# A minibinder against Aspergillus type II haloacid dehalogenase, swap by swap

An arginine on a helix of the target, a type II haloacid dehalogenase from Aspergillus, stood out at this site: three acidic side chains of the starting 94-residue minibinder paired with it. Every structure and every effect on binding described here was predicted by computation rather than measured.

Target sequence: MSDRNIVIAFDIYGTLLSFESIAEKLVAFFDEDKSQLIAKLWRQYQLEYTWRLNSMDRYLPFQEVTKNALQHALDTTGSQLKEWQIDDMLTAYESIATFPDVKATLDKVSQIPNASAVIFSNGTLDMLRRAIVRSPTLTHHASTFTETISVDDVKRFKPACEVYKYLAQRVGKSSAEMEDIWLVSSNPFDAVGALNVGLKVIWVDRQKAGWTDRAMPDLRPTVIVNDLEQVAEVIANHTQCTET

Starting binder: SDEETEEDLNIAGIKLTLITKGDNVKVIYEGHTYKYNIKTKIAKVYNKDGEQIKVIEDVTEIDENPPSEYDLIFGVVAYLFDVALDVLEEEAEQ

Predicted starting complex, target first:
Amino acid sequence: MSDRNIVIAFDIYGTLLSFESIAEKLVAFFDEDKSQLIAKLWRQYQLEYTWRLNSMDRYLPFQEVTKNALQHALDTTGSQLKEWQIDDMLTAYESIATFPDVKATLDKVSQIPNASAVIFSNGTLDMLRRAIVRSPTLTHHASTFTETISVDDVKRFKPACEVYKYLAQRVGKSSAEMEDIWLVSSNPFDAVGALNVGLKVIWVDRQKAGWTDRAMPDLRPTVIVNDLEQVAEVIANHTQCTET
Amino acid sequence: SDEETEEDLNIAGIKLTLITKGDNVKVIYEGHTYKYNIKTKIAKVYNKDGEQIKVIEDVTEIDENPPSEYDLIFGVVAYLFDVALDVLEEEAEQ
């Protein structure tokens, strides 16, 4: 029967897009140490809120979560911004720069004949579309992605099982074909969520800290890489081994 | 080419109609027409009835020295779609 196509699902925030520029923009308002702390807490609360909302069977769009998490980080640090400064920071979130390894990676991925790529993210579709068109690297490679898939369509956040099942549905893969989907993510919770429903995972160890997640100790990434440039080789080697 | 061309584009799952003629690049998306003139560097937005609802002058977001004509057109398309996202967001807030 038909060729089995590998689908590469790229996480965006923290995987393709680097939060380094967010901390830099906060330096316009605070000293460097406070700016780094706010940026760290902002991301931490943002993710925590998605998990808590899932746990409560509640949902807010990621744009709202992002805004609420910023205010939380400001409150925790005893910091204040004027409303227009908050709007500036949220706008900056729509134009976050890519990691340096993204361009070369997408160039290589686009040339793999038995693979296609999609974006798969907690971000709302509007957030993702703005991130793509406002990033020179992602704009240049927009045609590399056949779809942009947002968890907003199912009103649950990663790592809920429903979002990875929705990903499979959107890319035409059945429950028996989950292993044909390879998640690429730097976020351990995303990696574990995908593994839990049978996806393959390339975990990108951006911090070079090793795999330390223990939420489900028996689940480990299919492959661990130190940067995105290794992704195309991993996928290409897999397809060569399975063509027979 | 100075001949009008029309094609459907898929940009990461976003489906747009692209129309080019001479120095004019147009994107049609969800009932609105988004037009940019490469020479004047002015963007204009028209609703489905053909009424001009927005004009943007001094566009600086488009790279004027891209590696190819394809990259120029694509940069214009990316910009016009970003404008479309703003316009549709403003309408949804009303």

That arginine was Arg130, and its partners were Asp82, Asp86 and Glu89 on the binder's helix. The same helix lay against target Arg129, Val133, Arg134 and Thr139, while binder Ala12, in a loop, hydrogen-bonded to the target's backbone. Below, all residues numbered above 100 are the target's and the rest are the binder's. Each mutant was compared with the parent sequence, meaning the best design up to that point.

## 1. Ile14Met and Ala78Met

With Ile14Met and Ala78Met in place, binding was expected to increase relative to the starting sequence. Position 14, on the binder's second strand, still rested against target Arg129. On the helix, Ala78 had only grazed Val133 and Thr139, whereas the longer methionine packed against Thr139. Binder Tyr29 lost its hydrogen bond to Arg129. Neither swap could be credited alone, and both were carried forward.

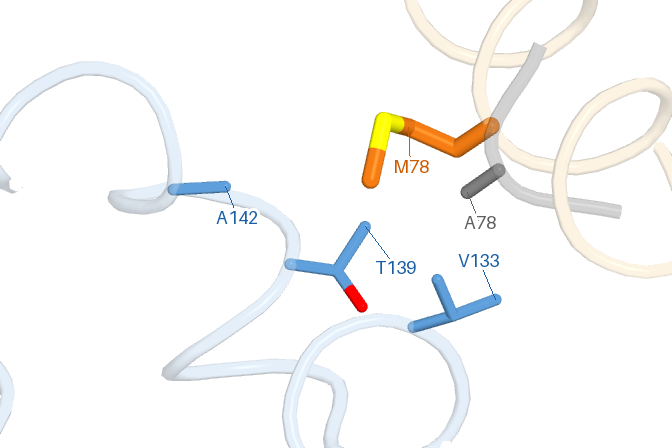
Ala78Met beside target Val133, Thr139 and Ala142, with the old side chain in gray, the new one in orange and the target's residues in blue. Throughout, dashed lines are the polar contacts of just the one model drawn; the discussion ignores those that don't recur across predictions.

## 2. Phe74Met and Met78Gly

Relative to the parent sequence, Phe74Met and Met78Gly made a better predicted binder. Met74 kept the ring's contacts with target Thr139 and His140, while Gly78 gave up most of the packing at its position. Binder Asp71 gained a hydrogen bond to His140, and Asp82 gained a salt bridge to Arg130 and packing against Arg134, both also seen in the starting design. Less bulk may have let the helix settle more favorably. Both swaps were kept.

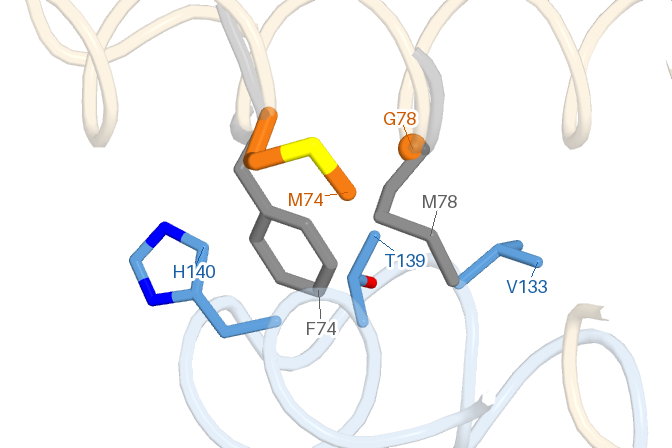
Phe74Met and Met78Gly near target Val133, Thr139 and His140, with the old binder laid onto the new pose.

## 3. Tyr70Gln

The binder bearing Tyr70Gln was predicted to stick to the target about as well as the parent sequence. The tyrosine, on the helix, had leaned against target His140, which glutamine hardly reached. That aromatic contact apparently contributed little. Tyr70 stayed.

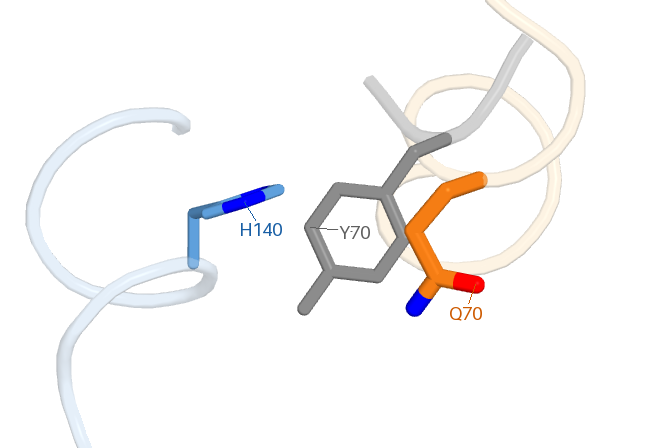
Tyr70Gln beside target His140.

## 4. Ile11Leu

Ile11Leu appeared to improve modelled binding. On the first strand, isoleucine had touched target Ala142, and leucine reached Ser143 as well. Its neighbors gained hydrogen bonds to the backbone of a target loop, Asn10 with Thr146 and Ala12 with Phe145. Moving the side chain's branch away from the main chain may have helped the two backbones align. Leu11 joined the parent sequence.

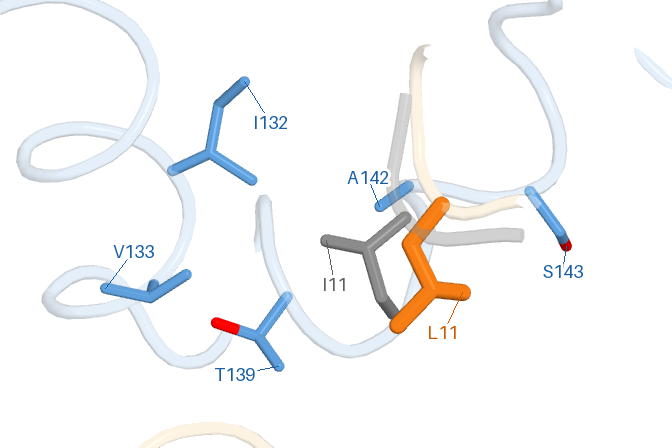
Ile11Leu with target Ile132, Val133, Thr139, Ala142 and Ser143.

## 5. Ala12Tyr

Once Ala12Tyr was introduced, binding was expected to decrease. Alanine had packed against target Phe145, and tyrosine added Ile119, Ile132 and Leu138, plus a hydrogen bond to the Leu138 backbone. However, the loop lost its backbone-to-backbone bonds with Ala142 and Phe145, keeping only the pairing with Thr148, and Leu11 left Ser143. Accommodating the ring probably cost more in backbone pairing than it returned in packing. Ala12 was retained.

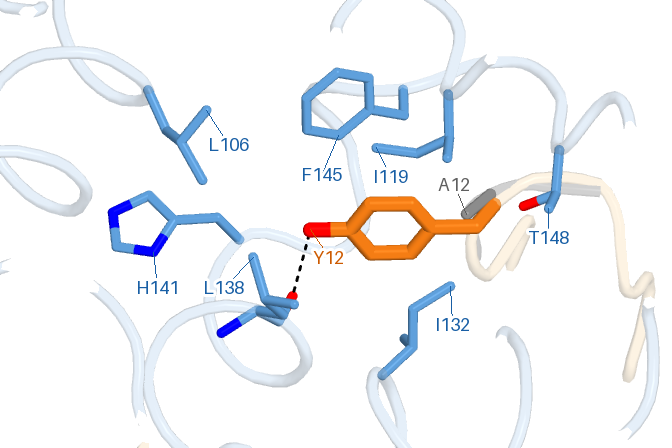
Ala12Tyr among target residues including Ile119, Ile132, Leu138, Phe145 and Thr148.

## 6. Asp86Phe and Glu89Ile

Together, Asp86Phe and Glu89Ile made a far poorer predicted binder than the parent sequence. Both helix acids had formed salt bridges with target Arg130. Phenylalanine found no lasting contact, and isoleucine merely brushed Asp126 and Arg130. Losing two charge pairs likely outweighed any relief from removing Glu89's negative charge near Asp126. Neither swap was kept.

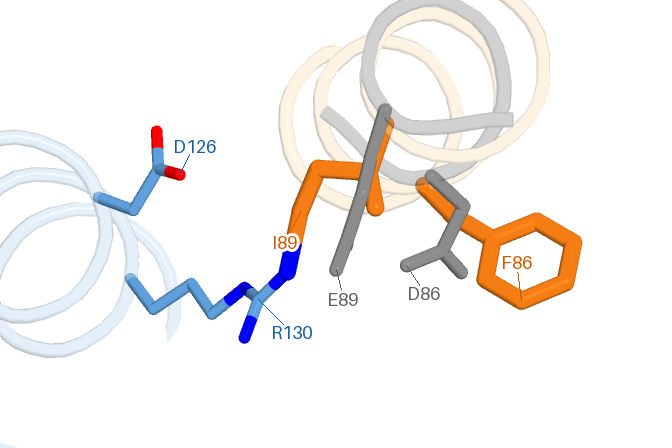
Asp86Phe and Glu89Ile near target Asp126 and Arg130.

## 7. Asp71Leu and Asp86Ser

The mutant bearing Asp71Leu and Asp86Ser was computed to hold the target less well than the parent sequence. Leu71 still lay against target His140 but could not hydrogen-bond to it, and the short, uncharged Ser86 lost the salt bridge to Arg130. Each swap removed a polar interaction from the helix, so either could have been responsible. Both aspartates stayed.

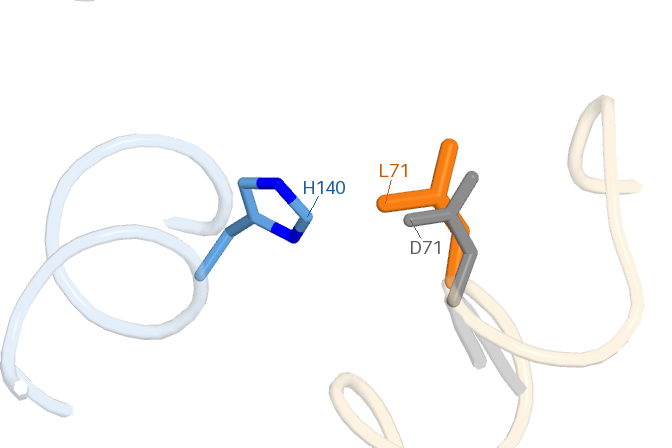
Asp71Leu beside target His140.

## 8. Gly75Gln

Gly75Gln appeared to have essentially no effect on predicted binding. This helix glycine had made only glancing contact with target His140, and glutamine found no steady partner, suggesting that the added side chain stayed clear of the interface. The parent sequence kept Gly75.

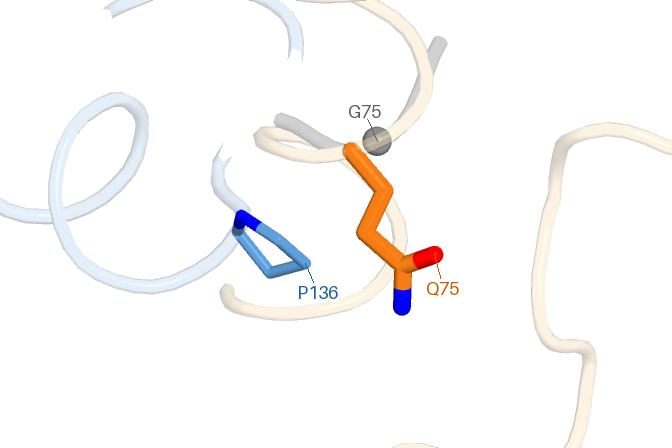
Gly75Gln with target Pro136.

## 9. Gly78Asn

With Gly78Asn, binding was expected to fall far below that of the parent sequence. Glycine had scarcely met target Val133 and Thr139. Asparagine pressed against Thr139, but Met74 lost its contact there and Asp71 lost its hydrogen bond to His140. A polar amide in this partly nonpolar spot may have unseated the neighboring turns of the helix. The swap was dropped.

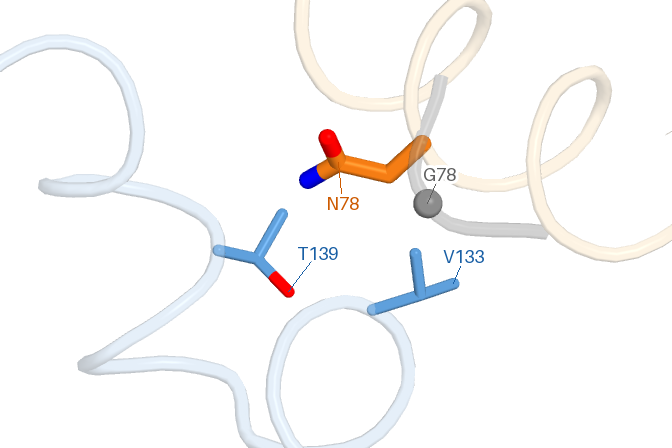
Gly78Asn near target Val133 and Thr139.

## 10. Glu89Thr

Relative to the parent sequence, Glu89Thr made a roughly equivalent predicted binder. Glutamate had paired with target Arg130 while sitting near the like-charged Asp126, and threonine only skimmed both. An attraction and a repulsion disappeared together and may have cancelled. Glu89 remained.

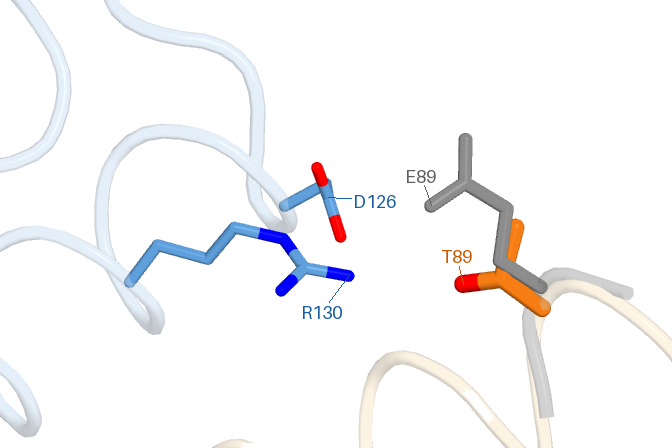
Glu89Thr near target Asp126 and Arg130.

## 11. Met14Leu

The binder bearing Met14Leu was predicted to stick less well than the parent sequence. By this stage Met14 spanned target Arg129, Ile132 and Val133. Leucine kept only Arg129, and Leu11 lost touch with Ser143. The longer, unbranched methionine seemed better able to reach this hydrophobic patch, and it was retained.

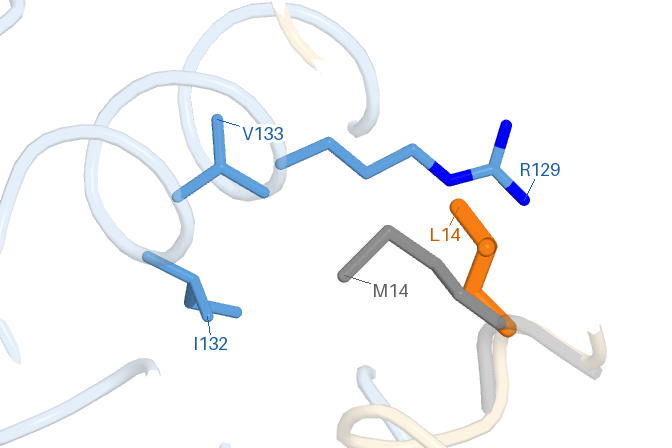
Met14Leu with target Arg129, Ile132 and Val133.

## 12. Leu11Arg and Asp71Glu

Leu11Arg with Asp71Glu appeared to impair modelled binding. Arg11 kept the contact with target Ala142 and hydrogen-bonded to the Thr139 backbone, but no longer packed against Ser143, to which Asn10 gained a hydrogen bond. Glu71 touched His140 without aspartate's hydrogen bond, and Met74 came off Thr139. The new bonds apparently did not repay these losses, though the two swaps could not be judged separately. Both were discarded.

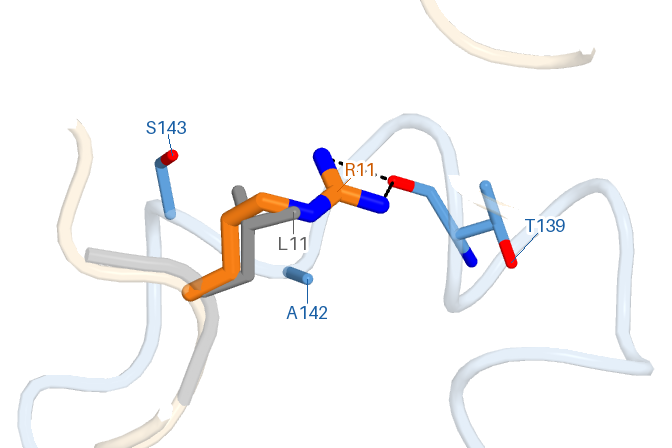
Leu11Arg with target Thr139, Ala142 and Ser143.

## 13. Asp86Leu

Once Asp86Leu was made, binding was expected to decrease relative to the parent sequence. Leucine lost the salt bridge to target Arg130 and made no stable contact in its place. Met74 also left Thr139, and Glu89 no longer sat near Asp126. As a single swap, it supported the inference from mutants 6 and 7 that the charge at position 86 mattered. Asp86 stayed.

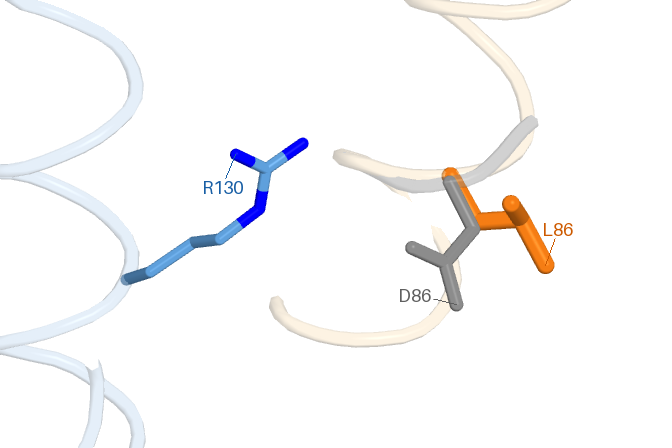
Asp86Leu beside target Arg130.

## 14. Gly78Ala

Gly78Ala gave a binder predicted to be about equal to the parent sequence. The added methyl group turned faint contacts with target Val133 and Thr139 into packing, without the neighboring losses seen with asparagine. There seemed to be room for it but little benefit, and Gly78 was kept.

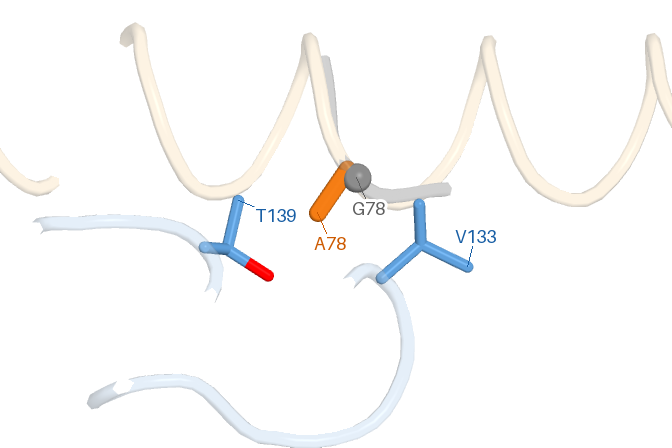
Gly78Ala near target Val133 and Thr139.

## 15. Phe81Met

The binder bearing Phe81Met was predicted to stick to the target far better than the parent sequence. Both side chains packed from the helix against target Val133. Asp82 gained a backbone hydrogen bond with Arg130, while Leu11 lost its contact with Ser143. A flexible methionine may have fitted the valine better than a rigid ring, but the contacts did not explain the size of the gain. Met81 was carried forward.

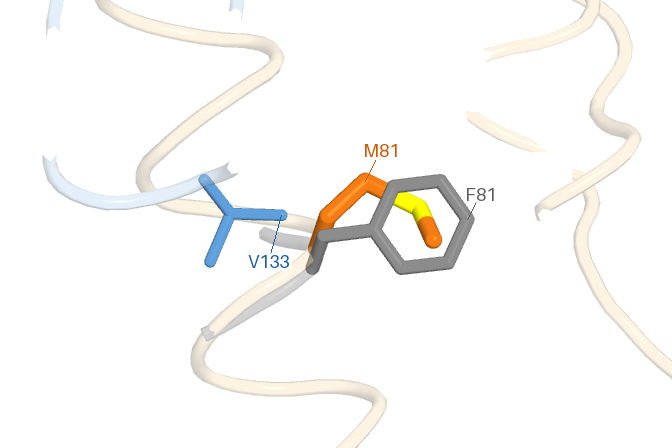
Phe81Met beside target Val133.

## The final design and what the target favored

Mutant 15 was the best design overall, with far better predicted binding than the start and a confidently modelled interface. It differed from the start by Ile11Leu, Ile14Met, Phe74Met, Ala78Gly and Phe81Met.

Final binder: SDEETEEDLNLAGMKLTLITKGDNVKVIYEGHTYKYNIKTKIAKVYNKDGEQIKVIEDVTEIDENPPSEYDLIMGVVGYLMDVALDVLEEEAEQ

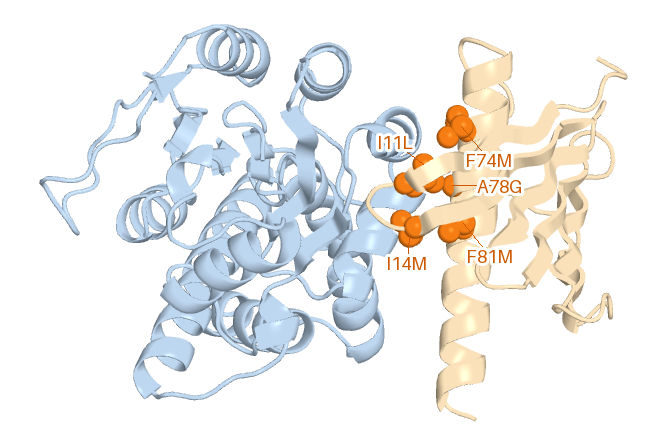
The whole final complex, with the target in pale blue, the binder in pale orange and the side chains that differ from the start as orange spheres.

The predictions favored acids facing the target's arginines. Binder Asp82, never varied, bridged Arg130 and Arg134, and every mutant lacking Asp86 fared worse. Glu89 could give way to threonine, and positions 70 and 75 tolerated glutamine. Asp71 hydrogen-bonded to His140, though its value was never tested alone.

For packing, the predictions favored flexible, nonpolar side chains: Met14 across target Arg129, Ile132 and Val133, Met81 on Val133, and Leu11 on Ala142. Met74 covered Thr139 and His140, but arrived as part of a pair. Small residues suited two places, with glycine or alanine at 78 and alanine at 12, where the binder's backbone paired with the target's.

The changes to avoid, by these predictions, were an uncharged residue at 86, leucine at 14, asparagine at 78 and a large ring at 12. The last two added packing of their own, but at the expense of existing hydrogen bonds.